An arginine stands out on a strand of bacterial maltose O-acetyltransferase, a positive charge set between an isoleucine and a phenylalanine. It belongs to the site where a 64-residue minibinder is modelled to dock.

Target: MGATQVYGTGNIRFGGDALLYPGVYLETEGDGEIVLGKGVVLSSGVHIVARSRIVLGDGCMVGEYASLRDANHTRESGITLRDSPHVARPIVLGREVWIGRGVAVLSGVTLGDHATVGANAVVTRDVAAGETVGGVPAKPLQTR

Starting binder: MVEIKPPAGTIIRIVLDDGPINLDVQVPDADGKEHTLLIKKAKDSKKVTALYDGKPIEAKEVPQ

The predicted pose of the binder on its target:
């Protein structure tokens, strides 16, 4: 059983209708911002965590347990990972993007309008509009 | 599931389970001005409460 929780009040915006399933977790830190367009569906256990900016365009559907995180610790000499500063780069999903269950979208990635990401993929690079990708790291599926 | 309809047409739908809900988010009105929407449910409760700019609004149970 999951719980829907929101952290980072005031920095999470719903641009229109939304459907949220149990276990959805939305968090902003500092000046981080989450912007959800109209008609967004966040399936069970979806995590969206922003230190800079995460935008989902209108009509996005995000599959169960997908993770969108726009920040990472840095690895710096003389500093533990825990104490190192974060670097954040925005994540942007265009309109009607379909994220499969279990997908991880890494910091700084833009997914073009109508992009599709297959289940359990790790998206490390931008995805062009209308493109379908999958795998770890995600690549166009038709290239096999 | 529960449906919350703040003024001016944004509709938030949440599929319920036994877990808690604690949402504190911004929603637009018809002019695009943003308003605070607070939605809460305790663990193991069926009661959902919603506040629009601090004022109670209906959280209506609807078929899923």
């Amino acid at each position: 059983m999951g719980a829907t929780q929101v952290y980072g009040t005031g920095n999470i915006r719903f641009g229109g209708d939304a459907l949220l399933y149990p276990g959805v977790y939305l968090e902003t830190e500092g000046d981080g911002e989450i912007v959800l367009g109209k008609g967004v569906v966040l399936s069970s256990g979806v995590h969206i965590v922003a230190r800079s900016r995460i935008v989902l365009g209108d009509g996005c559907m995000v599959g169960e347990y997908a993770s969108l995180r726009d920040a990472n610790h840095t690895r710096e000499s003389g500093i533990t990972l825990r104490d190192s500063p974060h670097v954040a780069r925005p994540i942007v999903l265009g309109r009607e993007v379909w994220i499969g269950r279990g997908v991880a979208v890494l910091s700084g990635v833009t997914l073009g309008d109508h992009a599709t990401v297959g289940a359990n993929a790790v998206v490390t690079r931008d995805v062009a509009a209308g493109e379908t990708v999958g795998g770890v790291p995600a690549k166009p599926l038709q290239t096999r | 599931m529960v449906e919350i309809k703040p003024p001016a047409g944004t509709i938030i739908r949440i599929v319920l389970d036994d877990g808690p809900i604690n949402l504190d988010v911004q929603v637009p009105d018809a002019d695009g001005k943003e308003h605070t929407l607070l939605i809460k449910k305790a663990k193991d409760s069926k009661k959902v409460t919603a506040l629009y700019d601090g004022k109670p609004i209906e959280a209506k149970e609807v078929p899923q």

Every structure and outcome here is a computed prediction, untested by experiment.

The starting binder pairs its backbone with the target's along two strands. Its second strand hydrogen-bonds to target D17, A18 and L20, and its third to target V6, I12 and F14. From the fourth strand, binder E34 forms a salt bridge with the arginine, target R13. All mutations are in the binder.

## Positions 23 and 24

What does L23A/D24N do to the third strand?

The candidate ranks far lower than the start and cannot be placed reliably on the target. Originally L23 rests against target V6, and D24 against target T9. Alanine removes hydrophobic bulk and asparagine removes a charge; either loss could contribute.

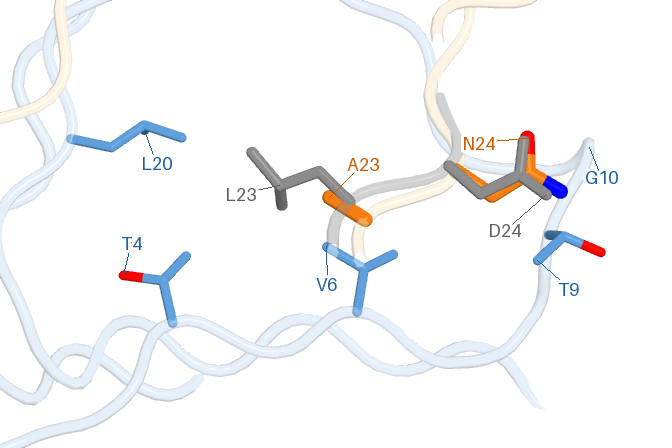
L23A/D24N is overlaid on the starting pose near target V6, T9 and L20, with old side chains gray, new ones orange and target residues blue. Throughout, dashed lines are the polar contacts of just the one model drawn; some don't hold up in repeat predictions, and the text doesn't count them.

## Positions 14 and 22

How does I14L/N22R compare with the start?

It ranks lower. Second-strand position 14 still touches target L20, and third-strand position 22 keeps its backbone bond to target V6. Binder R13 gains a salt bridge with target D17, while binder I11 loses its backbone bond to that residue, possibly a poor exchange.

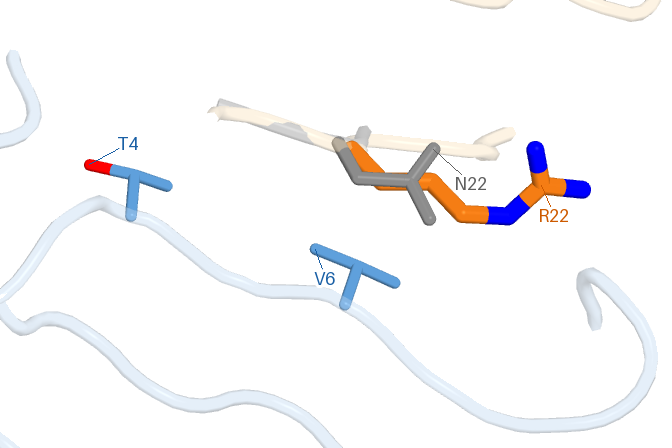
N22R is shown beside target T4 and V6.

## Positions 15, 17 and 19

What follows from V15F/D17Q/G19L, in the loop between those strands?

The combination is predicted to be very damaging. V15 lies against target Y21 and P22, whereas phenylalanine meets target L19 and Y21, and binder R13 loses its contact with target L19. Q17 still touches target P22, and the new leucine grazes target A3. The larger ring may crowd its neighbours, but it is not tested alone.

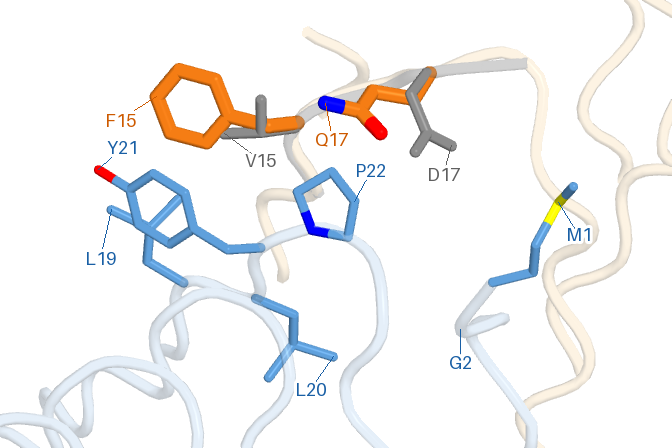
V15F and D17Q appear with target L19, Y21 and P22.

## Position 24

Does D24S matter on its own?

Yes, the candidate is less likely to bind, by the model. Serine gains a backbone hydrogen bond with target G8 but gives up aspartate's contact with target T9. The longer, charged side chain seems to suit this polar spot better.

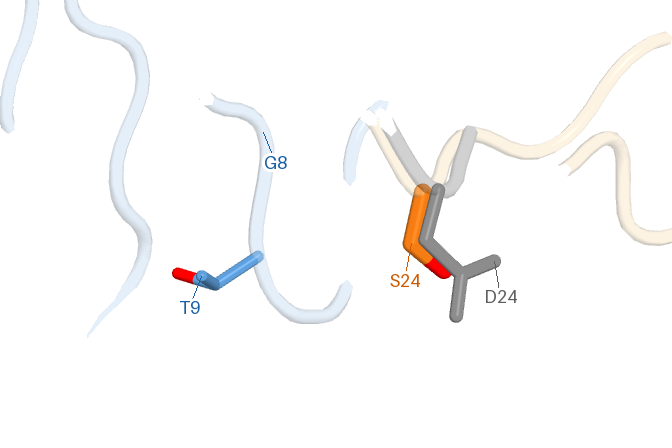
D24S sits by target G8 and T9.

## Positions 21, 23 and 25

How does the third strand respond to I21T/L23E/V25Y?

This candidate ranks far lower, with no dependable docking. I21 has no consistent partner in the start, but L23 contacts target V6 and V25 nestles against target I12 and F14. A charge and a bulky ring plausibly both fit these hydrophobic spaces poorly.

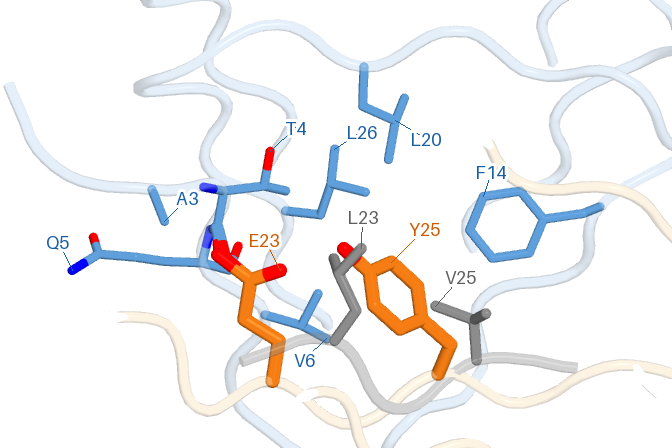
L23E and V25Y are drawn with target V6, F14 and L20.

## Position 11

What is the effect of I11T in the second strand?

It is predicted to be tolerated, ranking about level with the start, which remains the best design so far. Threonine loses isoleucine's packing against target D17 but retains the backbone bonds to target D17 and A18. Those bonds probably matter more here than the packing.

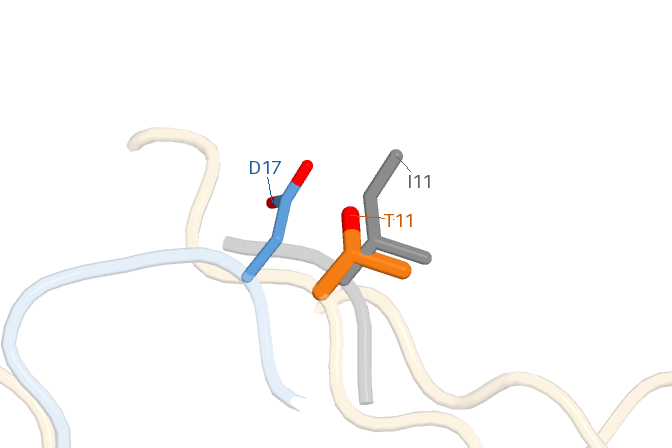
I11T is shown next to target D17.

## Positions 1 and 13

Where does M1W/R13V rank?

Far lower. In the first strand, M1 brushes target L19, while tryptophan finds no lasting contact. In the second, valine keeps arginine's backbone bonds to target A18 and L20 and its contact with target L19. These small differences do not explain so large a drop.

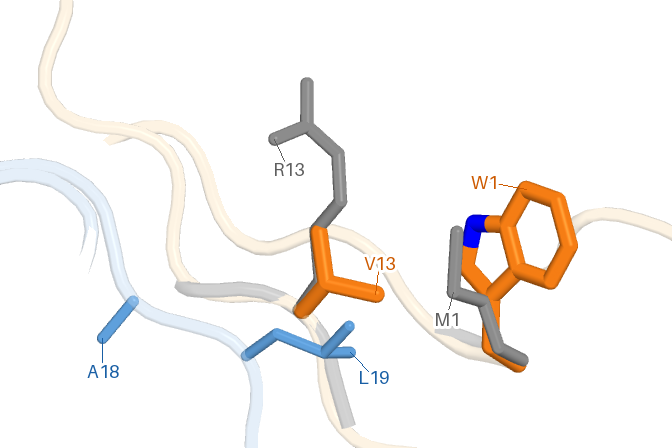
R13V and M1W appear with target A18 and L19.

## Position 21

What happens when I21T is made alone?

The design ranks lower. Threonine skims target T4 and V6, where isoleucine has no consistent contact, so no lost interaction accounts for the result. Isoleucine's hydrophobic bulk may help support the binder's third strand.

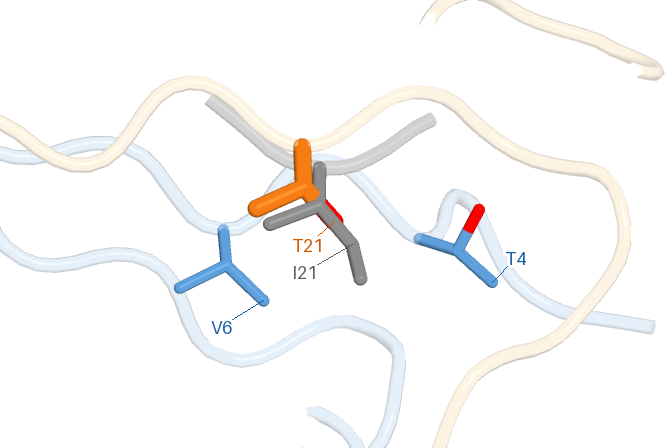
I21T lies near target T4 and V6.

## Positions 11 and 18

How does I11A/D18E fare?

By the model, it is much less likely to bind. Alanine still pairs through its backbone with target D17 and A18 but no longer packs against the former. In the loop, glutamate reaches target A3, where aspartate has no regular partner. I11T loses the same packing harmlessly, so the cause may instead be alanine's weaker strand preference or the loop mutation.

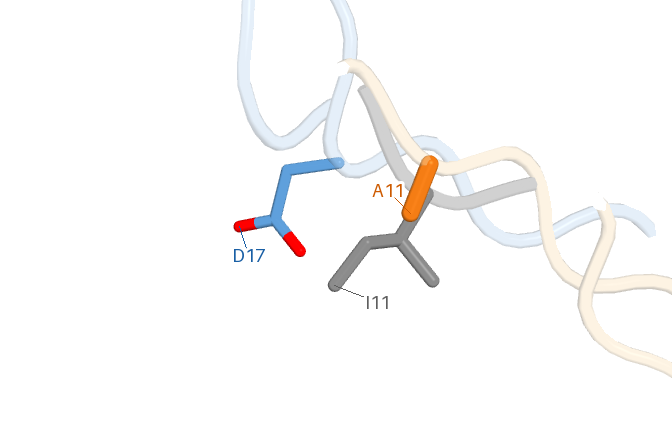
I11A is drawn beside target D17.

## Positions 26 and 34

What does Q26R/E34D do around target R13?

It ranks higher and becomes the best design so far. Third-strand position 26 keeps its backbone bonds to target I12 and F14 and still lies along target R13. The shorter acid at 34 preserves the salt bridge, perhaps offsetting the repulsion between the arginines. The unchanged contacts leave the gain unexplained, and both mutations carry forward.

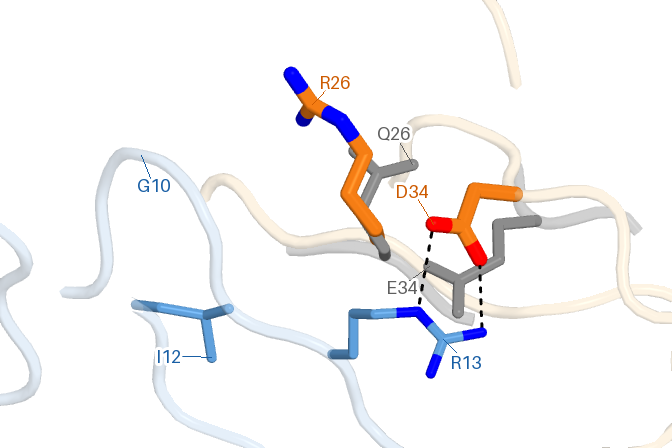
Q26R/E34D is shown with target I12 and R13.

## Positions 10, 14 and 22

What comes of adding T10Y/I14D/N22F?

The candidate ranks far lower, and the binder shifts on the target. Tyrosine extends the loop's contact from target G16 to D17 as well, while binder I11 stops packing there. Position 22 trades its backbone bond with target G8 for one with T4 and leaves target Y7. Aspartate at 14 puts a charge against hydrophobic target L20, one likely cost among several.

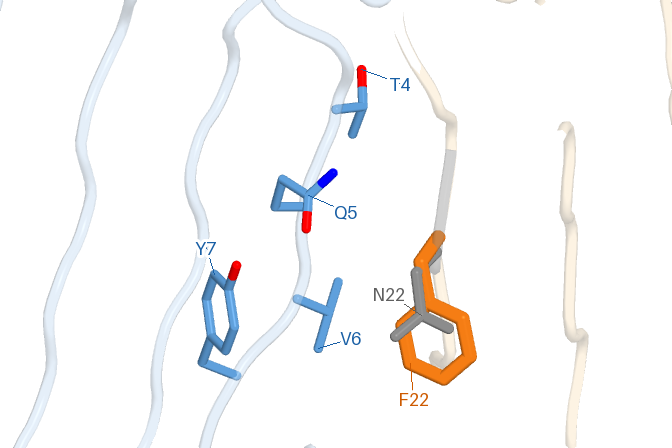
N22F appears among target T4, Q5, V6 and Y7.

## Positions 22, 38 and 51

What comes of N22E/L38K/L51E instead?

This set is predicted to be advantageous, and all three mutations are kept. Glutamate retains asparagine's backbone bonds to target V6 and G8 and its contact with target Y7, and also reaches target T9. Binder I11 loses its packing against target D17. Positions 38 and 51, on the fourth and fifth strands, make no sustained target contact before or after. Their opposite charges might favor the binder's fold, so E22 cannot take sole credit.

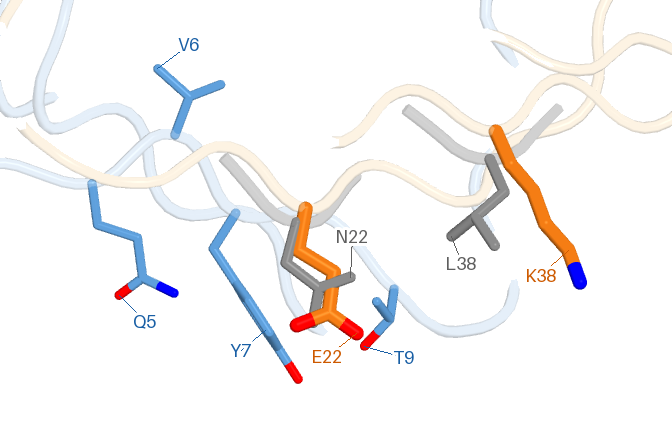
N22E and L38K are shown with target V6, Y7 and T9.

## Positions 26 and 34 again

How does R26P/D34L affect the design?

It is predicted to be severely damaging, leaving no trustworthy bound arrangement. In the best design so far, R26 also hydrogen-bonds to target N11 and forms a salt bridge with target E33, while D34 pairs with target R13. Proline lacks the backbone NH used in strand pairing, and leucine cannot form a salt bridge. Either could undo this end of the interface.

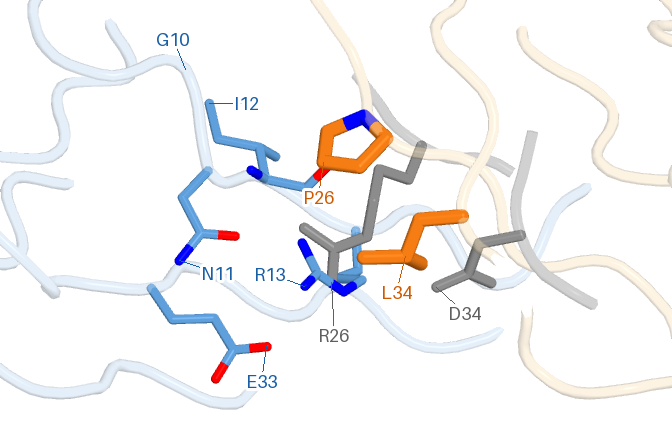
R26P/D34L is drawn with target N11, R13 and E33.

## Position 10

Does T10I change anything?

It makes the design more likely to bind, by the model, and is carried forward. Both threonine and isoleucine sit against target G16 from the loop, and binder I14 loses contact with target L20. The contacts offer no clear reason for the gain, though a nonpolar side chain may cover the glycine better.

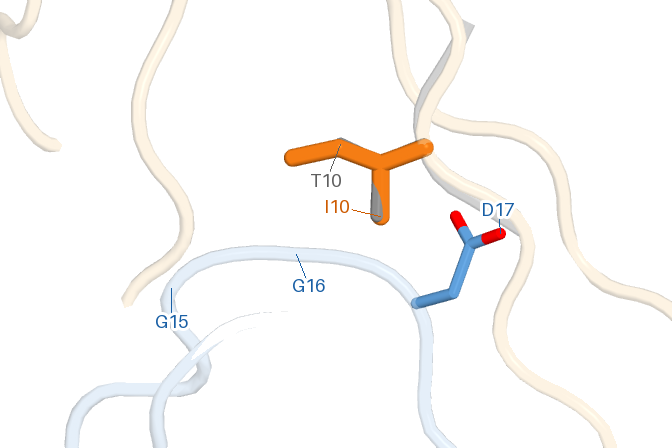
T10I lies beside target G15, G16 and D17.

## Positions 20, 27 and 34

How does P20L/V27L/D34R compare?

It ranks far lower. Loop residue P20 touches target Q5 and bonds through its backbone to target V6; leucine bonds to target T4 instead. Third-strand L27 meets target F14 more fully than valine does. R34 replaces the salt bridge to target R13 with a like charge, and binder R26 loses its links to target N11 and E33. Repulsion is a plausible cause, although the loop changes too.

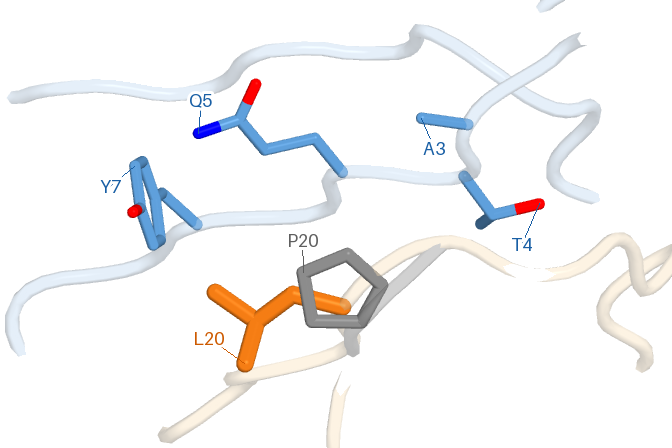
P20L is shown near target T4, Q5 and Y7.

## Positions 13 and 23

What is the result of R13Q/L23N?

The model finds this candidate far less likely to bind and gives it no reliable placement. Binder R13 had paired with target A18 and L20 and leaned on L19, while L23 had fitted among target V6, Y7, G8 and L20. Polar asparagine probably suits that largely hydrophobic patch poorly, though R13Q may share the blame.

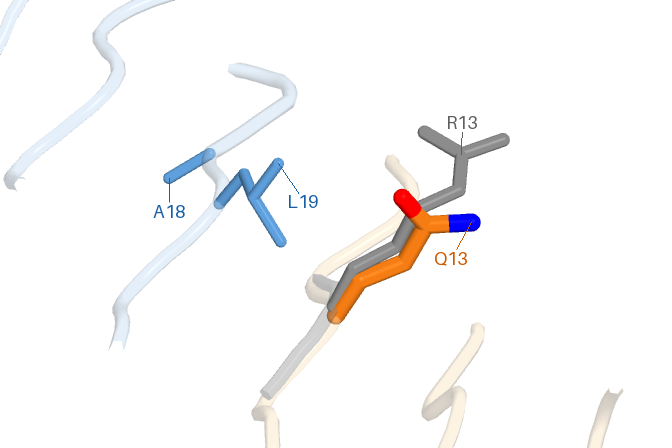
R13Q appears beside target A18 and L19.

## What the target asks of a binder

The best design overall carries T10I/N22E/Q26R/E34D/L38K/L51E and ranks far higher than the start.

Final binder: MVEIKPPAGIIIRIVLDDGPIELDVRVPDADGKDHTLKIKKAKDSKKVTAEYDGKPIEAKEVPQ

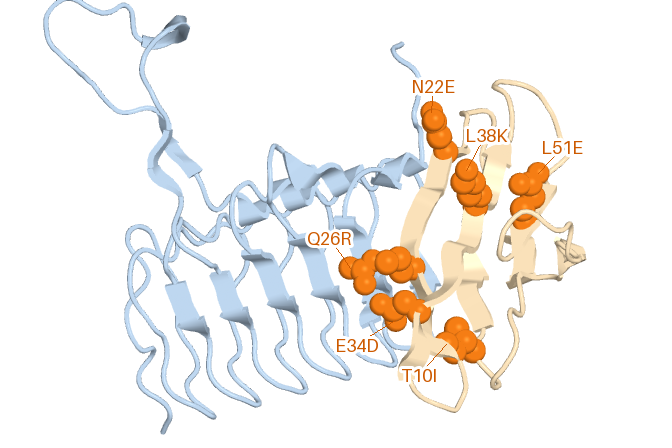
The whole complex shows the target in pale blue and the binder in pale orange, with mutated side chains as orange spheres.

The predictions favor backbone pairing along two stretches: binder positions 11, 13 and 15 with target D17, A18 and L20, and binder positions 20, 22, 24 and 26 with target V6, G8, I12 and F14. They favor aliphatic side chains alongside, with L23 by target V6 and L20, I12 and V25 by target F14, and V15 by target Y21 and P22. Single mutations support isoleucine over threonine at 10 and 21 and aspartate over serine at 24, while 11 accepts isoleucine or threonine.

The favored charges are E22 by target Y7 and T9, R26 reaching target E33, and an acid at 34 facing target R13. Binder R13 is also worth keeping, since both candidates that replace it rank far lower.

The predictions argue against a small or polar residue at 23, a charge at 14, large rings at 15 and 25, proline at 26 and loss of the acid at 34. Each of these warnings is an inference from mutations made in combination.